User: The target is an NTP-binding protein from Pseudomonadota.

Target sequence: MSPADAQVLALQGPLTIASVGEWRERGRELARKGDLTIDLSAVTEADSAALAVLIDWLRTARGAGHTLTQRGMPGGLCSLAALYGVDELIPAQA

Starting minibinder: MLSAKEVDKIEKEEGKKLSDDDKEAIQKAIFKMQDALDAGESIEEIIKIAKENVDSKKMKILVFGFFIGLAALYGLDEKSVKEFYNKLLN

Structure prediction before any mutation:
């Protein structure tokens, strides 16, 4: 049994205003089911919509009694997360 | 509309880091705005939440930048985004 296997959502490509909607329900479903790690290592472009969807998933996880973590967050997105204080809410997975 | 590049420019122009209190206020505004969007509240309620929780130009710009992302997630039209901007920052 591998809790990270069922509970990892690997994003890829741009995570922007134009593309974020395609991921929304997948992340929500996983966040409701259990603790979730968002793998951002293959994300090629991000804007504030990336933060919006991560916060949406955080809220979904919290509402269901689960946690949200992330890994591989691009540096630009890390800077955005720090601006909004969400870097403290979505801890990096080791 | 604000992008990661435009937010970075605002950060440079408005200061480096938010205080813990400012981050908490922005986070609170964001969470309340999303709660209202989930509940189907009007754009006027979303604007009210933003105004009640942040008051500096810097923080309003940051909340607007995040709201653009929310608009994409919730399928809000361009008119709603323009109304949010105008009423929050003007």
């Amino acid at each position: 049994m591998s809790p990270a296997d069922a509970q990892v959502l690997a994003l890829q490509g741009p995570l922007t205003i134009a593309s974020v909607g395609e991921w929304r329900e997948r992340g929500r479903e996983l966040a409701r089911k259990g603790d979730l790690t968002i793998d951002l290592s293959a994300v090629t472009e991000a804007d504030s919509a990336a933060l919006a969807v991560l916060i949406d998933w955080l809220r979904t996880a919290r509402g269901a009694g689960h946690t949200l973590t992330q890994r591989g967050m691009p540096g630009g997105l890390c800077s955005l997360a720090a601006l909004y204080g969400v870097d403290e809410l979505i801890p990096a997975q080791a | 509309m604000l992008s990661a590049k435009e937010v970075d420019k605002i950060e440079k122009e408005e200061g480096k880091k938010l205080s813990d209190d400012d981050k908490e206020a922005i986070q609170k505004a964001i969470f309340k705005m999303q709660d209202a969007l989930d509940a189907g509240e009007s754009i006027e309620e979303i604007i009210k939440i933003a105004k009640e929780n942040v008051d500096s130009k810097k923080m309003k710009i940051l909340v607007f930048g995040f709201f653009i992302g929310l608009a994409a997630l919730y399928g809000l039209d361009e008119k709603s985004v323009k109304e949010f901007y105008n009423k929050l920052l003007n």

All structures and binding outcomes here are computed predictions, not measurements.

Do binder substitutions I to L at position 26, I to W at 30 and F to I at 66 cost any binding?

Model: No, predicted binding holds. In binder helix 2, L26 still meets target Y84, while W30 also reaches target L51, A52, I55 and V86. In helix 4, I66 loses target L51 and A52, so gains may offset losses. The starting design remains the template.

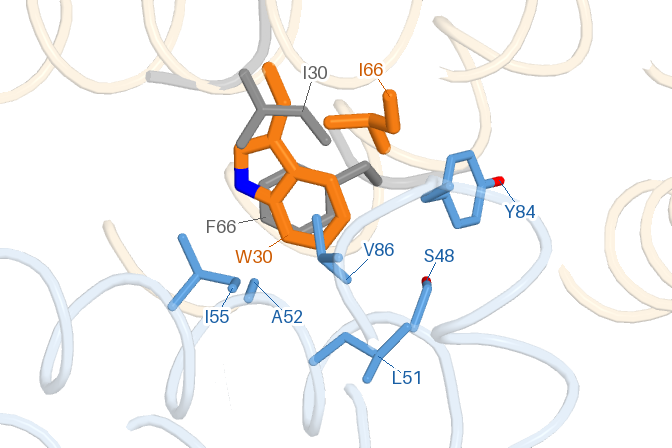
I to W at 30 and F to I at 66, old side chains gray and new orange, with target L51, A52 and Y84 blue. Each close-up shows one of several predicted models, with close polar atoms joined by dashes; the text follows the consensus of the predictions, so the two can differ.

User: Evaluate A to Y at position 4, N to K at 53 and G to A at 69.

Model: This variant probably matches the template, which stays. Binder Y4, in helix 1, gains hydrogen bonds to target D47 and S48, and binder A69 settles against target A49. Binder K53 makes no steady contact, and several helix 4 contacts disappear.

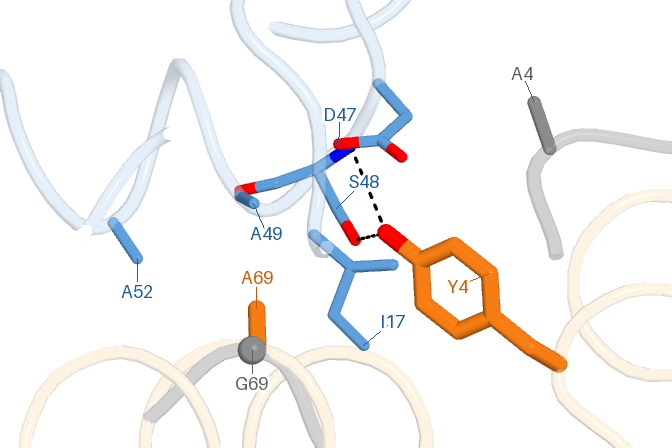
A to Y at 4 and G to A at 69, superimposed near target D47, S48 and A49.

User: Does Q to E at position 27 with A to W at 72 gain or lose affinity?

Model: Predicted affinity falls sharply, with no reliable binding pose. Binder Q27 originally touches target L89, and binder A72 target I17. Either added charge or bulk could be responsible.

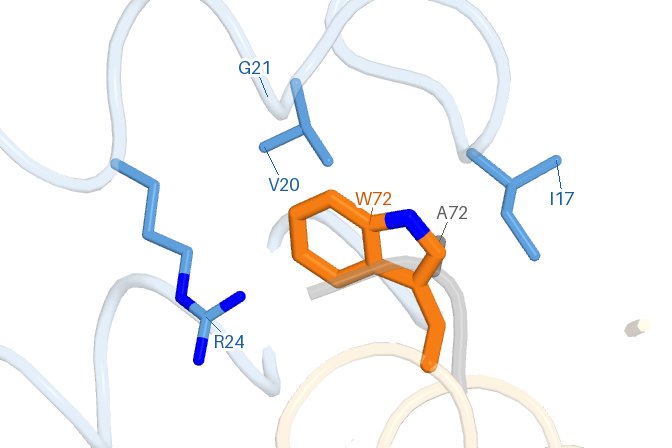
A to W at 72, near target I17, V20 and R24.

User: What's the verdict on E to L at position 11 and F to M at 66?

Model: Favorable: predicted binding improves, making this the template. Binder L11 only grazes target L83, which the glutamate rested against. Binder M66 keeps target L51, A52 and Y84 but loses a backbone hydrogen bond. Removing charge beside a nonpolar patch may help, though neither substitution is isolated.

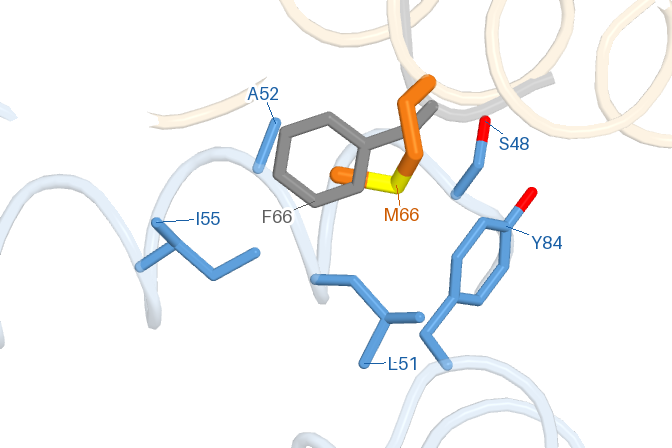
F to M at 66, near target L51, A52 and Y84.

User: Is binding preserved, improved or reduced following L to V at position 18, K to F at 23 and Y to Q at 74?

Model: Greatly reduced in the prediction, with no dependable complex. In the template, loop residue L18 meets target L83, K23 skims target residues 82 to 85, and Y74 lies against target R24. The culprit is unclear.

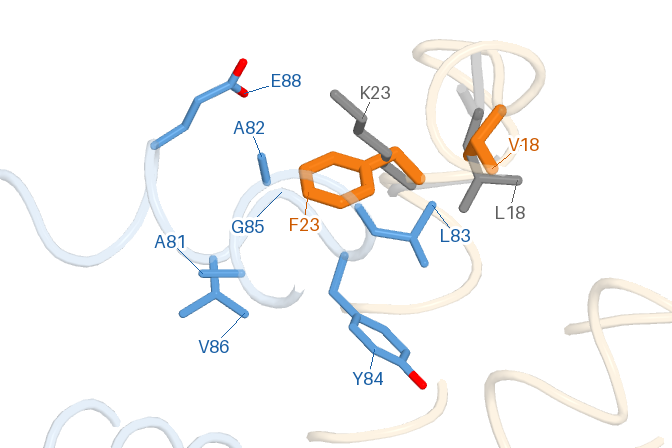
K to F at 23 and L to V at 18, superimposed near target L83 and G85.

User: True or false: Q to Y at position 27, D to E at 38 and L to D at 73 would boost affinity.

Model: False; predicted affinity plunges, and the pose is uncertain. The substitutions may disturb binder Q27's hydrogen bonds, binder D38's salt bridges to target R24, R28 and R59, or binder L73's packing around target V20 and V53.

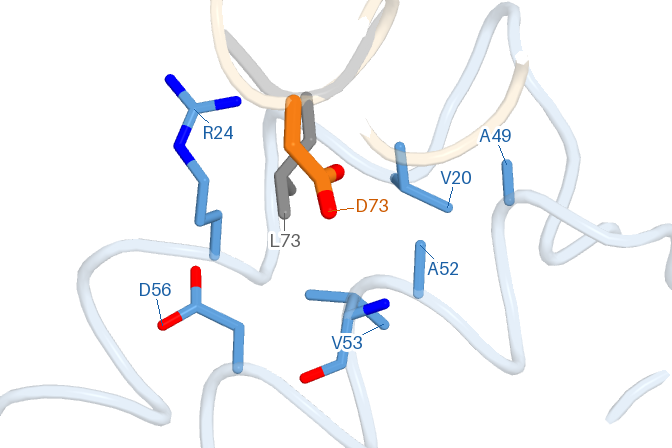
L to D at 73, near target R24, V53 and D56.

User: Does Q to G at position 27 cost anything?

Model: Yes, predicted binding weakens. Binder Q27 hydrogen-bonds to the backbone of target Y84 and G85 and touches target L89. Glycine loses these contacts and may also loosen helix 2.

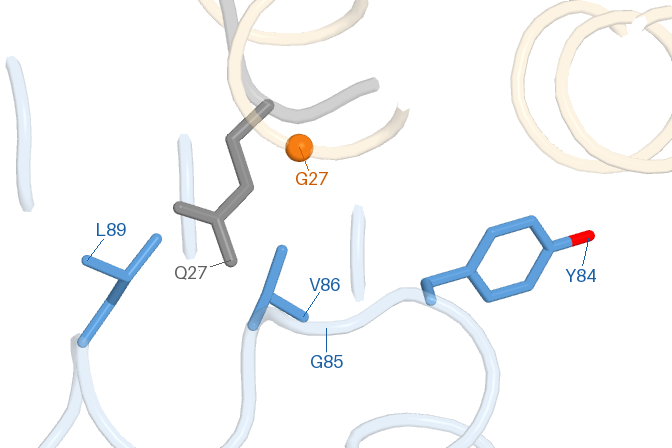
Q to G at 27, near target Y84, G85 and L89.

User: Evaluate L to F at position 18, F to W at 31 and L to E at 73.

Model: It is expected to underperform the template badly, without a credible pose. Larger rings might crowd target L83, beside binder L18, or target I55 and L89, beside binder F31. The new charge's effect cannot be separated here.

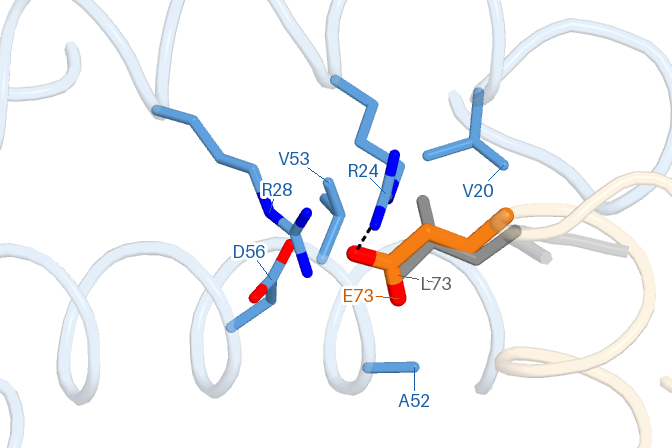
L to E at 73, near target R24, R28 and D56.

User: Tell me whether A to N at position 72 gains or loses affinity.

Model: Neither; predicted affinity is about level, so the template stays. Binder N72 keeps alanine's contact with target I17 and adds a hydrogen bond to its backbone, perhaps only repaying the cost of shedding water.

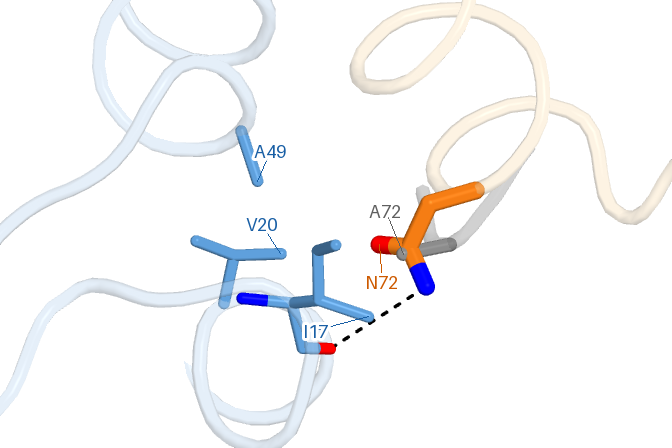
A to N at 72, near target I17, V20 and A49.

User: What's the verdict on L to K at position 70?

Model: Unfavorable, with far weaker predicted binding and no trustworthy pose. Binder L70, in helix 4, rests on target A52, where lysine probably buries an unpaired charge.

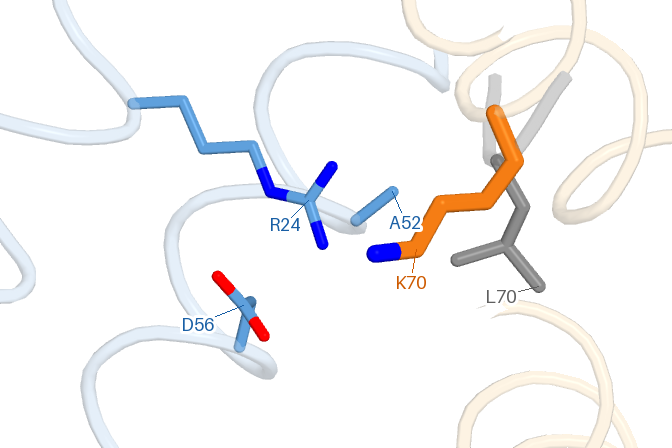
L to K at 70, near target R24, A52 and D56.

User: Is binding preserved, improved or reduced following K to M at position 23 and M to K at 66?

Model: Predicted binding is severely reduced, and the binder's placement is unresolved. Binder K23 has only glancing contacts, whereas binder M66 covers target L51, A52 and Y84. Charge on that hydrophobic patch is the likelier, unproven cause.

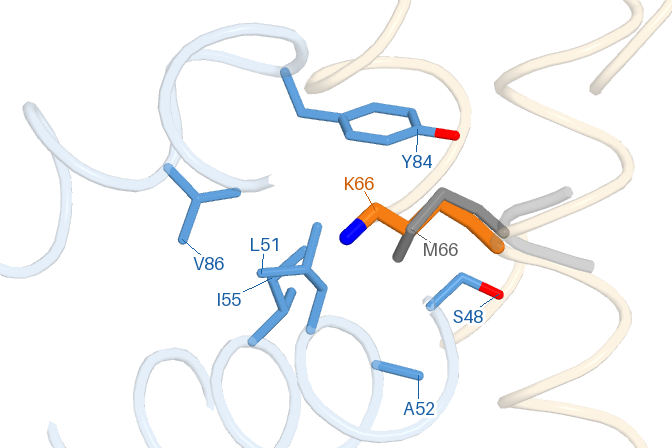
M to K at 66, superimposed near target L51, A52 and Y84.

User: True or false: G to M at position 65 with L to Y at 73 would boost affinity.

Model: False; computed affinity drops steeply. Binder M65 keeps the backbone hydrogen bond to target S48. Binder Y73 gains a hydrogen bond to target D56 but leaves A52, and binder Y74 loses target R24. Helix 4 may be overcrowded.

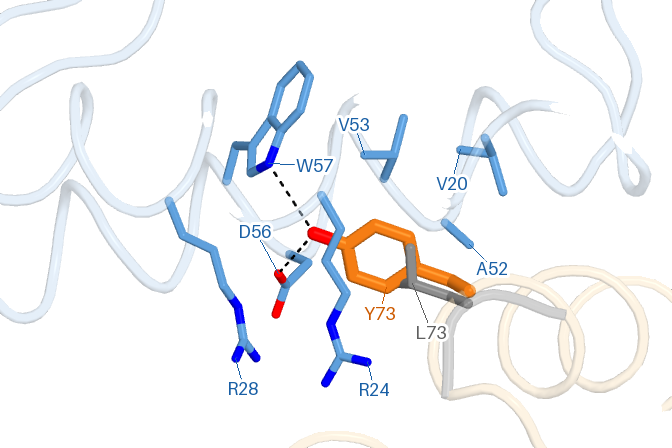
L to Y at 73, near target R24, A52 and D56.

User: Does L to E at position 73 alone cost any binding?

Model: No, predicted binding gains greatly, and this becomes the template. Binder E73 gives up target V20 and A52 but forms a salt bridge with target R24, apparently outweighing repulsion from target D56. This implicates the substitutions at 18 and 31, singly or together, in the earlier loss.

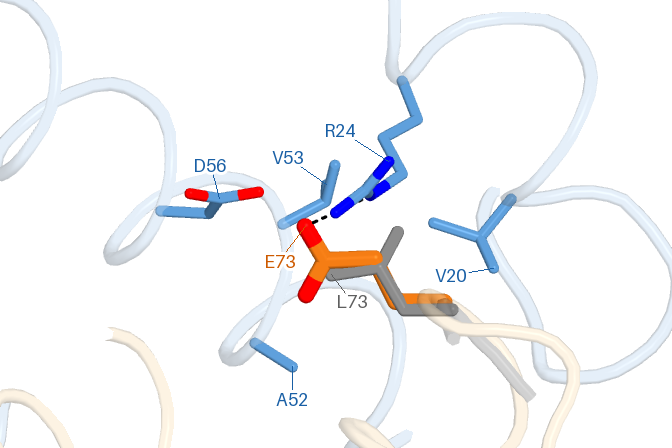
L to E at 73, near target V20, R24 and D56.

User: Evaluate K to R at position 23 with E to L at 73.

Model: It probably underperforms the template by a wide margin. Binder R23 keeps a salt bridge to target D87 and adds E88. Binder L73 regains nonpolar contacts but loses the bridge to target R24, plausibly the greater effect.

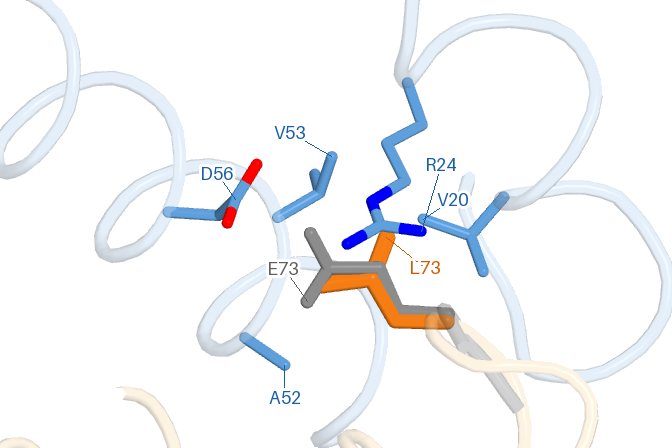
E to L at 73, near target V20, R24 and A52.

User: Do D to E at position 8, L to M at 62 and E to L at 73 gain or lose affinity?

Model: They gain predicted affinity, giving a new template. Binder position 8, in helix 1, trades target Y84 for L80, while binder M62, in helix 4, stays on target Y84. Binder L73 recovers target V20 and A52. Since leucine fared worse than glutamate alone, the other two substitutions, singly or jointly, probably supply the gain. The contacts don't show why.

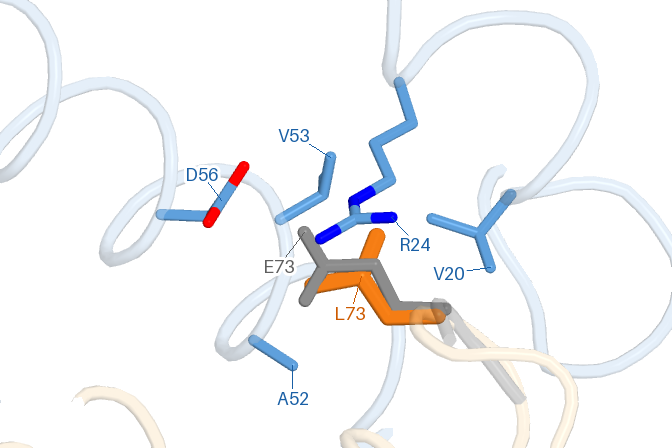
E to L at 73, near target V20, A52 and V53.

User: What's the verdict on L to K at position 11?

Model: Unfavorable, with much weaker modeled binding. In this template, binder L11 nestles against target L83 and Y84. Lysine holds neither, probably because its charge prefers water, and neighboring helix 1 contacts vanish too.

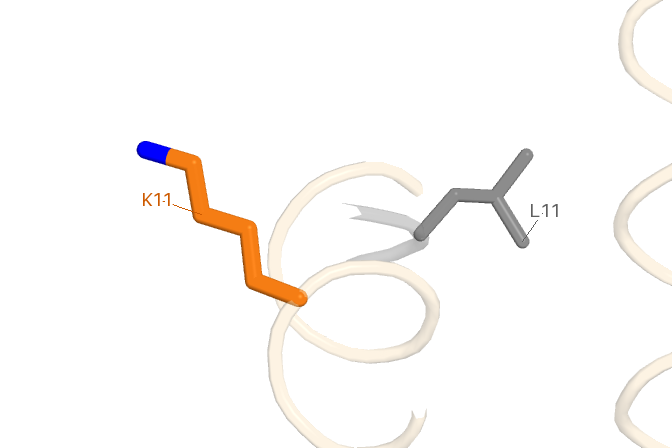
L to K at 11, superimposed, with no target residue close enough to draw.

User: Is binding preserved, improved or reduced following D to A at position 35, A to E at 72 and Y to W at 74?

Model: Strongly reduced, by prediction. Binder A35 loses the salt bridge to target R59, binder E72 puts charge against target I17, and binder W74 touches target D56 as well as R24. Any could contribute.

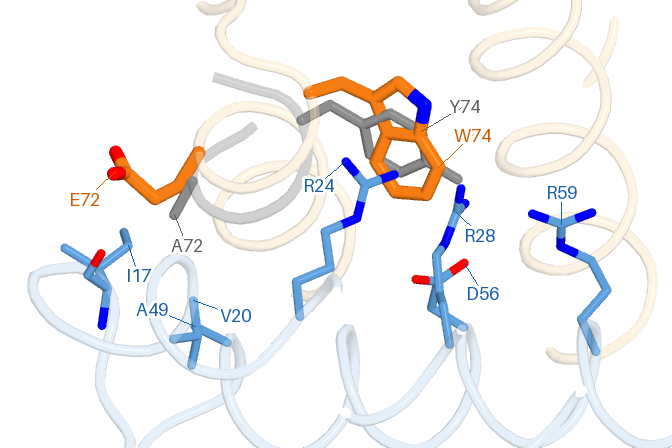
Y to W at 74 and A to E at 72, near target I17, R24 and D56.

User: Which design comes out best, and what does this target want?

Model: The best carries D to E at position 8, E to L at 11, L to M at 62 and F to M at 66, and is predicted to bind far better than the start.

Its sequence: MLSAKEVEKILKEEGKKLSDDDKEAIQKAIFKMQDALDAGESIEEIIKIAKENVDSKKMKIMVFGMFIGLAALYGLDEKSVKEFYNKLLN

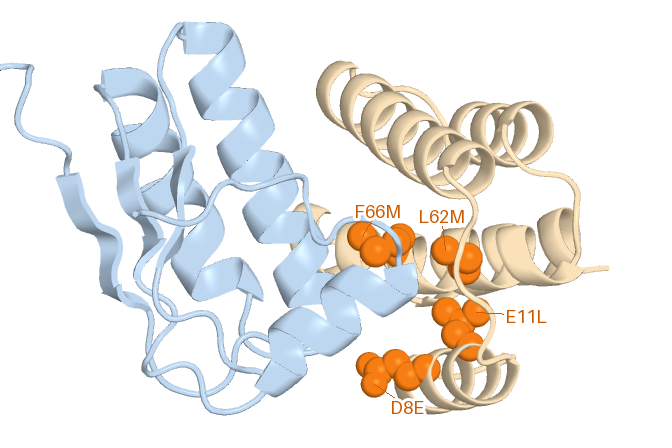
The final complex, target pale blue and binder pale orange, with substituted side chains as orange spheres.

The predictions favor nonpolar binder side chains at 11, 62, 66 and 70, covering target L83, Y84, L51 and A52, with binder F31 on target I55 and L89 and binder E8 beside target L80. Polar contacts surround these: binder Q27 bonds to the target backbone, and binder D35 and D38 pair with target arginines. Binder position 73 accepts leucine, though glutamate facing target R24 does much better in the direct comparison; it is untested alongside binder E8 and M62.

The clearest things to avoid are lysine at 11 or 70 and glycine at 27. Combined substitutions suggest, less firmly, avoiding charge at 66, extra bulk at 18, 31, 65 or 72, and loss of the acid at 35.